# Shaping a minibinder to a Phascolarctobacterium nucleotidyltransferase domain

The binder covers a helix, a neighbouring strand and nearby loops on its target, a nucleotidyltransferase domain-containing protein from Phascolarctobacterium. This surface mixes exposed nonpolar side chains with polar and charged ones. All structures and binding effects here are computed rather than measured, and may be mistaken.

Target sequence: MRTNLQENQEIEKLKECIVKALNPTKIYLFGSFAEGKQKEDSDFDFYVVMQDNTDERMVSLTTKAYKAIMGIGNRAVDIIVNKEHRFNSRKNLNLTVENEVARKGVLVYGK

Starting binder, 73 residues: QSEEEIRRQKEQLIAIVKGLLSGNSEAIEAGERQFAAIENSPAFLRAVEAALESPELTEFQKRALKGHARSLQ

Backbone model:
């Protein structure tokens, strides 16, 4: 990942807001920023991994994530939220977003 | 996947997204139920594509809809 100071500050702020709202196990940055290919109009792409025992619906978690980042920065932000079993079951399948995240993503939160 | 069903679900998704992103807890809960009712429909992905092109949604609402759909993939 190759990012400038302003980009790093924006990523850190967005990550902090998502962590506060969802309490996820992991957050990956993926897409152009993770690969160091970002342009001036590139989106931030986050993949958020929740514990399997989370009792909230996926729709509710995704809504909370988007509301948490509302109004932060000027760059568009795309957020995918899934439970750990779904991430793990799909990360080794060809042509999935989970495969892209596992291969090229940057872990920005969690272990 | 009839064109009529795609159009109907597009209109539902527009209303759902507006309710989900409202400050009203009843509208949010209704949106969650309505989304769950159609998310496995054969027309769902094409209805999402149609809603993403609609001028009735703001850019933020479109991104949230896209995020919901990608989370289901």
């Amino acid at each position: 990942m190759r990012t400038n100071l302003q980009e790093n500050q924006e990523i850190e702020k967005l990550k902090e807001c998502i962590v506060k709202a969802l309490n996820p196990t992991k957050i990956y940055l993926f897409g152009s920023f993770a690969e160091g290919k970002q342009k001036e109009d590139s989106d931030f792409d986050f993949y958020v991994v929740m514990q399997d025992n989370t009792d909230e619906r996926m729709v509710s978690l995704t809504t909370k994530a988007y509301k948490a980042i509302m109004g932060i920065g000027n760059r568009a932000v795309d957020i995918i939220v899934n439970k750990e079993h779904r991430f793990n079951s799909r990360k080794n399948l060809n042509l999935t977003v989970e495969n892209e995240v596992a291969r090229k993503g940057v872990l920005v939160y969690g272990k | 996947q009839s064109e009529e069903e795609i159009r109907r679900q597009k209109e539902q998704l527009i209303a759902i997204v507006k309710g989900l992103l409202s400050g009203n807890s009843e509208a949010i809960e209704a949106g969650e139920r309505q989304f769950a009712a159609i998310e496995n429909s054969p027309a769902f992905l094409r209805a999402v594509e149609a809603a993403l092109e609609s001028p009735e949604l703001t850019e933020f609402q479109k991104r949230a809809l896209k995020g919901h759909a990608r989370s289901l993939q």

Each round makes replacements in the parent, the best design so far, and is judged against it.

## Round 1: R63V and Q73E

With R63V and Q73E, predicted affinity falls sharply. In the parent, R63 in the binder's fourth helix forms salt bridges with target D43 and D78, while the backbone of terminal Q73 hydrogen-bonds to target R86. The variant cannot be placed reliably. Valine cannot pair with the aspartates, a plausible cause, although Q73E may contribute.

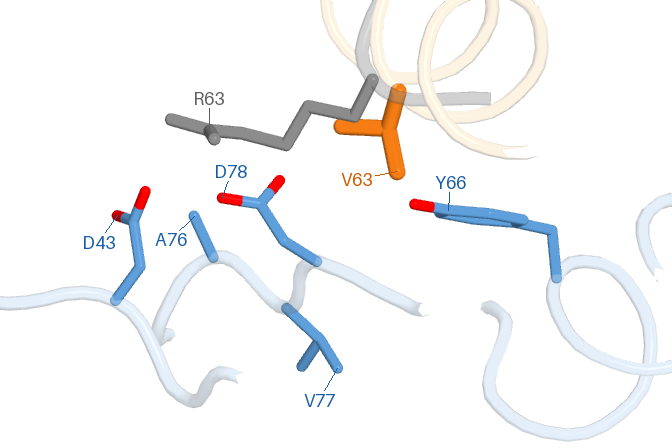
R63V laid onto the parent's pose near target D43, Y66 and D78, with the old side chain gray, the new one orange and target residues blue. These views use one predicted model apiece and draw its polar contacts as dashes; the discussion ignores those that don't recur across predictions.

## Round 2: L20T

Under L20T, the interface is expected to become much weaker. L20, in the first helix, rests against target V59; with threonine, no dependable binding arrangement emerges. A smaller, polar side chain with less helical preference may cover the valine poorly or unsettle the binder itself.

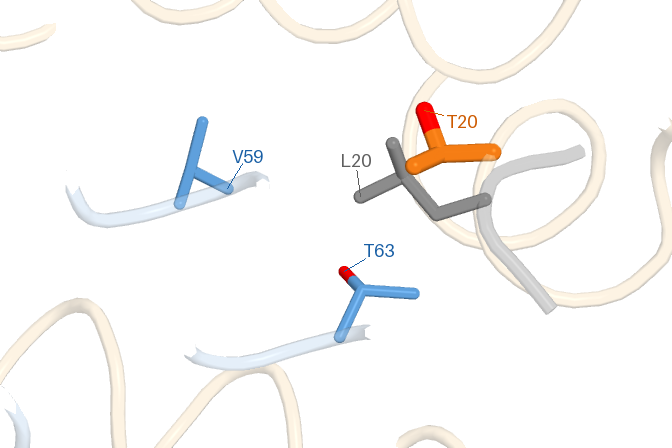
L20T beside target V59 and T63.

## Round 3: H68Y and S71A

The H68Y and S71A variant is predicted to bind far more tightly than the parent. In the fourth helix, Y68 keeps the histidine's contacts with target V59, T62 and T63, including the hydrogen bond to T63, but loses the bond to V59's backbone. A71 gives up serine's bond to the backbone of target V81, while its own backbone bonds to target N82 and now R86. The larger ring may cover the target helix better, and alanine favors helices, but their contributions cannot be separated. Both are carried forward.

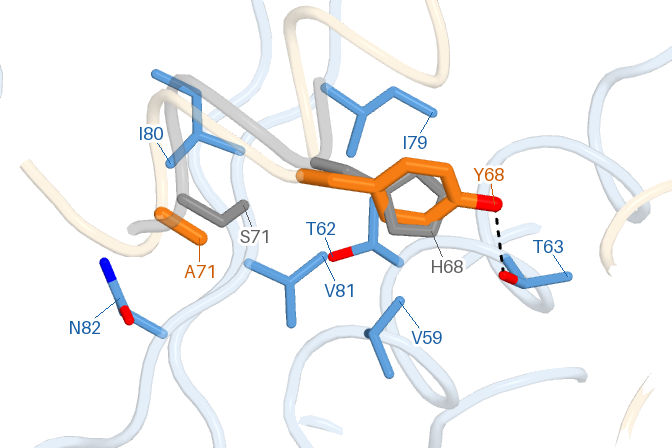
H68Y and S71A near target V59, T62, T63, V81 and N82.

## Round 4: F60Y and A71Y

F60Y and A71Y together make computed binding deteriorate. Binder Y60, in the fourth helix, still lies against target Y66 and M70 and adds hydrogen bonds to the backbone of target Y66 and K67. Y71 reaches target M58 and V59 but loses the backbone bond to N82, and binder L72 loses its bond to target R86. The bulk at 71 may displace the end of the helix.

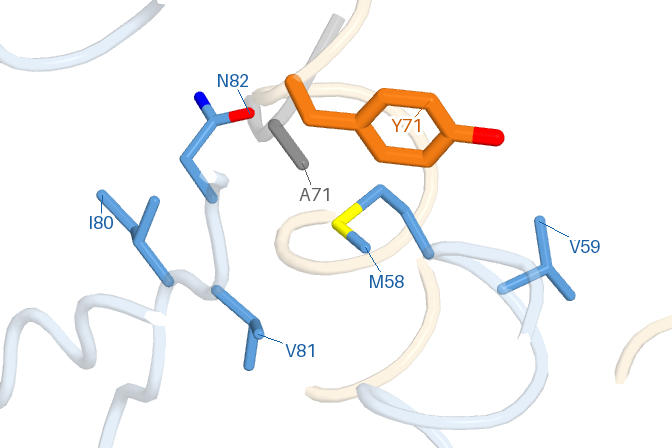
A71Y near target M58, V59 and N82.

## Round 5: E32D and E56K

Modelled affinity increases after E32D and E56K. In the second helix, E32's hydrogen bond to target S60 gives way to a salt bridge from D32 to target R57. Binder E39 also pairs with R57, and the backbone of binder S22 bonds to target K67. Loop position 56 makes no lasting contact before or after. Better charge pairing around R57 is a likely explanation, though E56K could act indirectly. Both enter the parent.

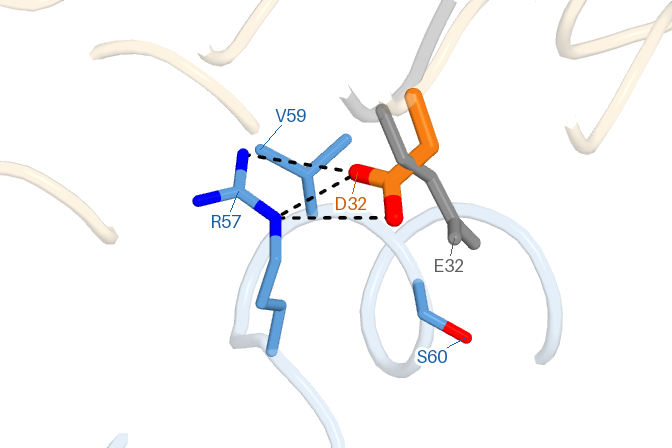
E32D near target R57, V59 and S60.

## Round 6: I28M and Y68H

Under I28M and Y68H, the predicted interface becomes much weaker. In the second helix, I28 only grazes target K67, whereas M28 lies against both T63 and K67. H68 keeps the hydrogen bond to target T63 but no longer nestles against it. This fits a preference for tyrosine at 68, although methionine may share the blame.

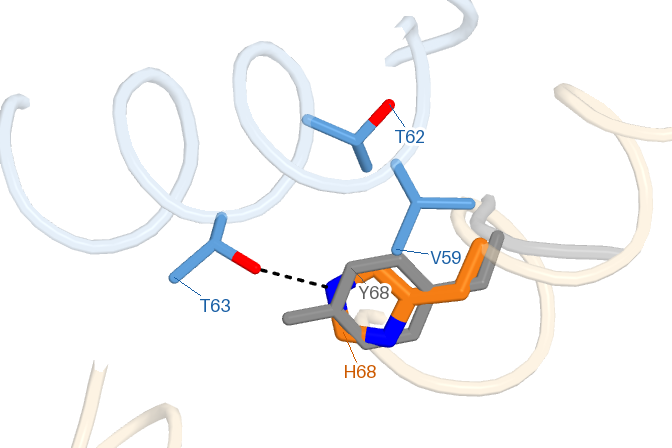
Y68H beside target V59, T62 and T63.

## Round 7: L20Y and S22A

The L20Y and S22A variant is expected to bind far less tightly than the parent. Y20 touches target T63 as well as V59. Position 22 loses its backbone bond to target K67, but binder L21 gains one. These contacts do not explain so large a drop.

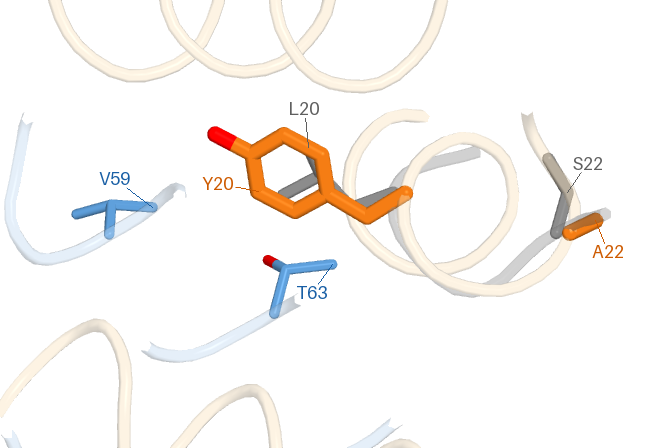
L20Y and S22A, with target V59 and T63.

## Round 8: S22N and A64S

With S22N and A64S, predicted binding holds about steady. Binder S64, in the fourth helix, sits against target Y66 as alanine does. N22 loses the backbone bond to target K67, and binder L21 and G23 take over. Backbone bonds need no particular side chain, which may explain the tolerance. The parent is retained.

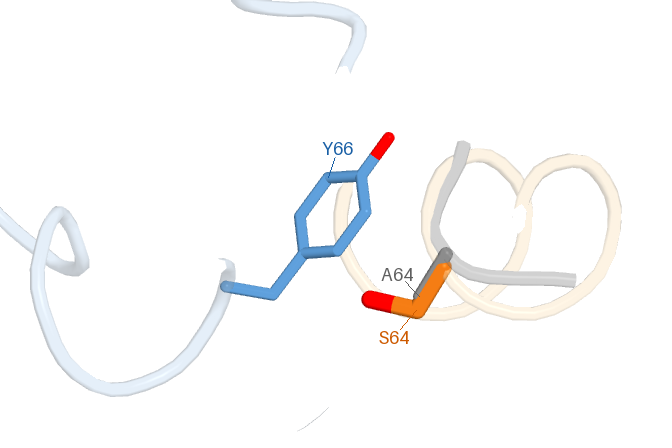
A64S against target Y66.

## Round 9: F60M

Computed affinity drops steeply with F60M. Binder F60 spans target Y66, I69 and M70, while methionine reaches only M70. A flexible, narrow side chain apparently cannot replace a broad ring on this nonpolar patch.

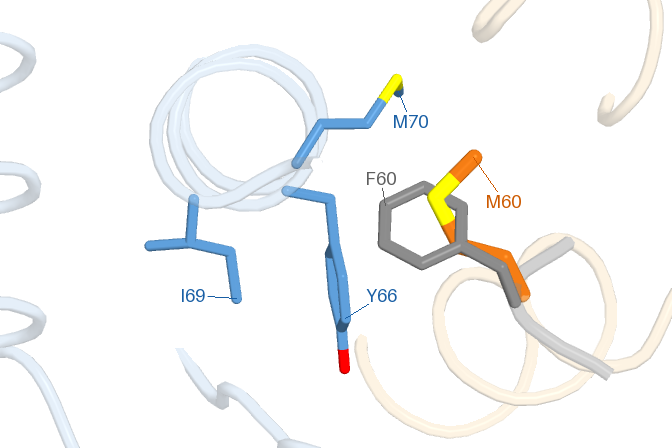
F60M near target Y66, I69 and M70.

## Round 10: A36G and Y68H

A36G and Y68H are predicted to weaken the interface greatly. In the parent, A36 merely brushes target R57, and Y68 covers target V59, T62 and T63. The variant has no trustworthy placement. Histidine at 68 again accompanies a loss, but glycine could also loosen the second helix.

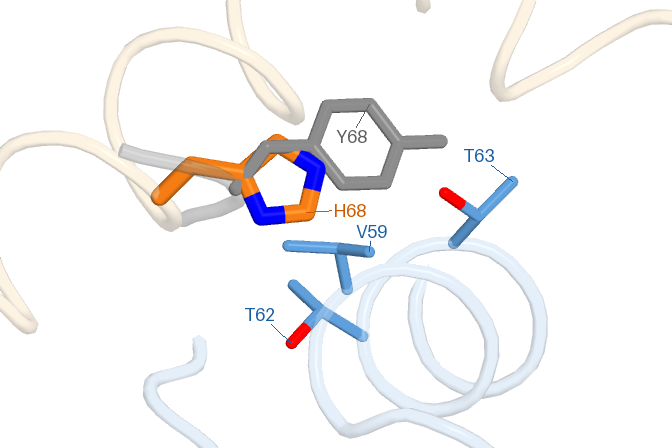
Y68H with target V59, T62 and T63.

## Round 11: F35I

The F35I variant is expected to bind more tightly than the parent. Both side chains, in the second helix, contact target V59. Elsewhere, binder I28 gains contact with target S60, and the backbone bonding to target K67 passes from binder S22 to L21 and G23. The smaller isoleucine may let the helices settle more closely against the target. F35I is carried forward.

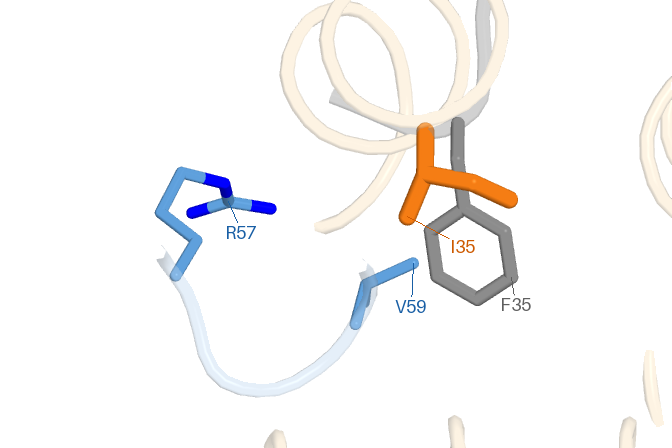
F35I near target R57 and V59.

## Round 12: L21A and R70K

After L21A and R70K, modelled binding deteriorates severely. The parent's L21 bonds through its backbone to target K67, and its R70 lies against target I80 in the strand. The variant finds no convincing position. Both replacements trim side chains and could remove supporting packing, but the contacts do not reveal which matters.

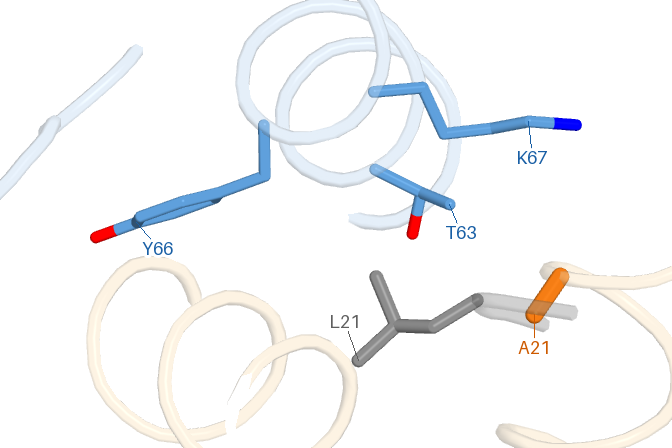
L21A near target T63, Y66 and K67.

## Round 13: D32M and A71L

Predicted affinity decreases greatly with D32M and A71L. Binder M32 still touches target R57 and V59, but loses aspartate's salt bridge to R57 and its hydrogen bond, in this parent, to S60. L71 adds target V59 to alanine's contact with M58, while binder L21 and G23 lose their bonds to target K67. Extra nonpolar contact does not appear to repay the lost polar interactions.

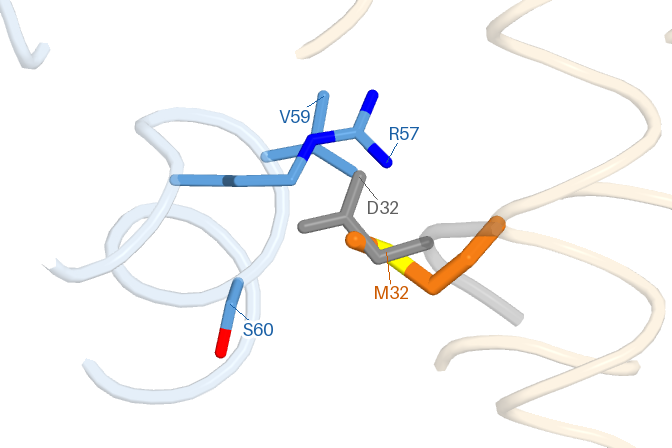
D32M near target R57, V59 and S60.

## Round 14: I28V and A71S

Under I28V and A71S, the interface is expected to become weaker. Binder I28 now covers target S60, T63 and K67, whereas the shorter valine only skims K67. S71 trades contact with target M58 for backbone bonds to N82 and R86. Reduced packing at either position could account for the decline.

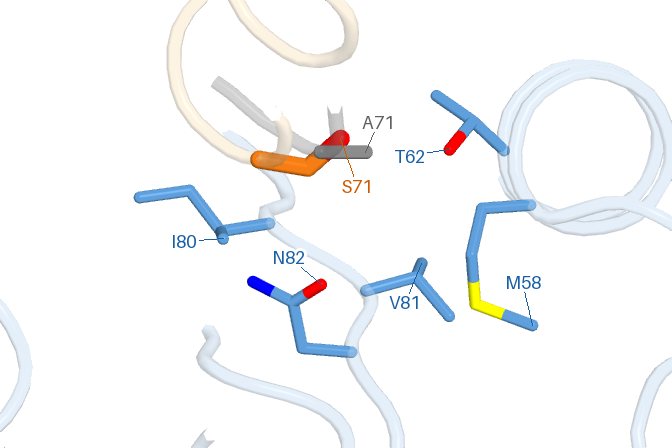
A71S near target M58, V81 and N82.

## Round 15: L20W and G67K

The L20W and G67K variant is predicted to bind far less tightly. In the parent, L20 lightly touches target V59, T63 and K67, and G67, in the fourth helix, lies close to target T62 and I79. No reliable complex emerges. Either enlarged side chain may lack room.

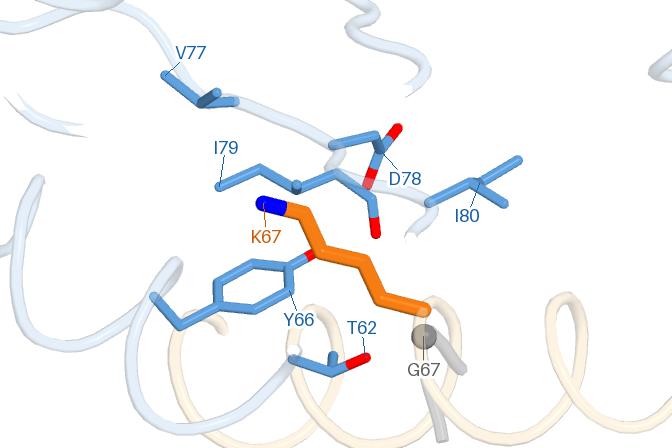
G67K laid onto the parent's pose near target T62, Y66 and I79.

## Round 16: G67K and Y68K

With G67K and Y68K, computed binding deteriorates sharply, and the binder's placement is again uncertain. Lysine at 67 may crowd the junction of the target's helix and strand. Lysine at 68 removes the ring that covers target V59, T62 and T63. Either could be sufficient.

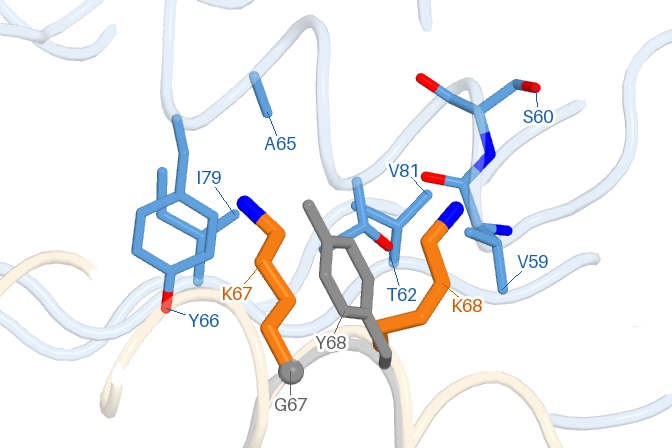
G67K and Y68K laid onto the parent's pose near target V59, T62, Y66 and I79.

## Round 17: F60N

Predicted affinity falls heavily with F60N. Asparagine keeps none of phenylalanine's contacts with target Y66, I69 and M70, and binder Y68 loses its packing against target T63. As with methionine, removing the ring is costly, probably because the patch needs broad nonpolar cover.

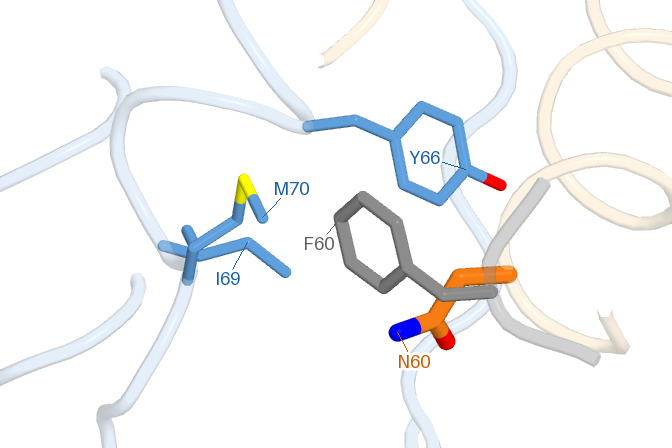
F60N near target Y66, I69 and M70.

## Round 18: L20Q and I28E

Under L20Q and I28E, the modelled interface becomes much weaker. Binder Q20 remains in slight contact with the target, like leucine. E28 gains a salt bridge to target K67 but leaves S60 and T63, and binder L21 and G23 lose their backbone bonds to K67. The charge pair seems insufficient to offset replacing two nonpolar residues.

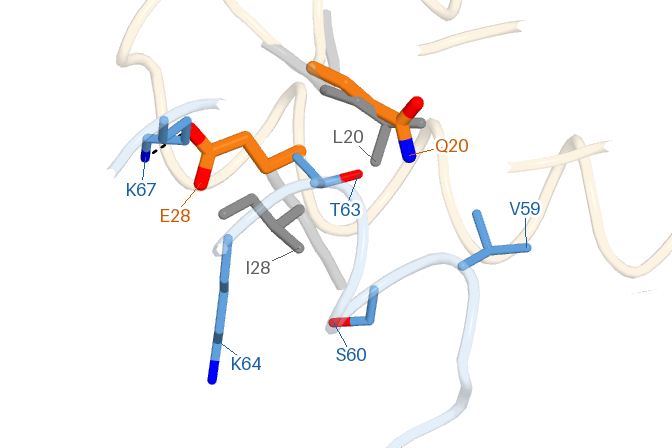
I28E and L20Q near target V59, S60, T63 and K67.

## The resulting design

The best design comes from round 11 and carries E32D, F35I, E56K, H68Y and S71A. It is predicted to bind far better than the starting binder, with a confidently modelled interface.

Final sequence: QSEEEIRRQKEQLIAIVKGLLSGNSEAIEAGDRQIAAIENSPAFLRAVEAALESPKLTEFQKRALKGYARALQ

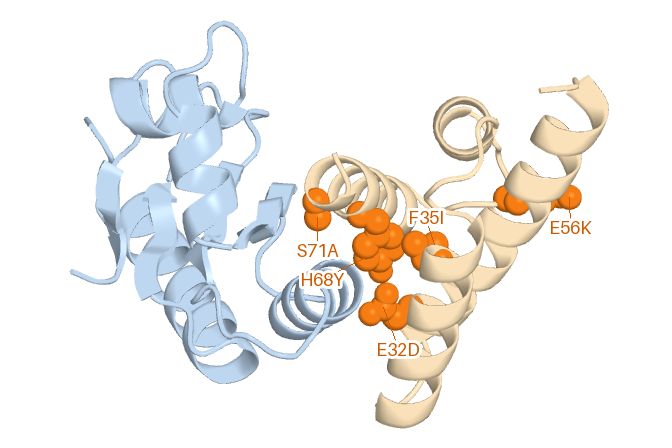
The final complex, with the target pale blue, the binder pale orange and side chains that differ from the start as orange spheres.

## What this target wants

The predictions favor nonpolar cover along the target helix. Binder position 60 needs a broad ring, with phenylalanine spanning target Y66, I69 and M70. At 35, isoleucine suits target V59 better than phenylalanine, and leucine at 20 outperforms threonine. Changes made only in pairs more tentatively support tyrosine at 68 over target V59, T62 and T63, isoleucine at 28, glycine at 67 and alanine at 71.

Around this core, the favored design matches charges: binder D32 and E39 meet target R57, and binder R63 meets target D43 and D78. Its backbone also bonds to target K67 and R86.

The predictions argue against losing the rings at 60 and 68, removing those charge partners, or putting bulky or polar residues at 20. They also discourage large side chains at 67 and 71, and trading close packing for a new salt bridge.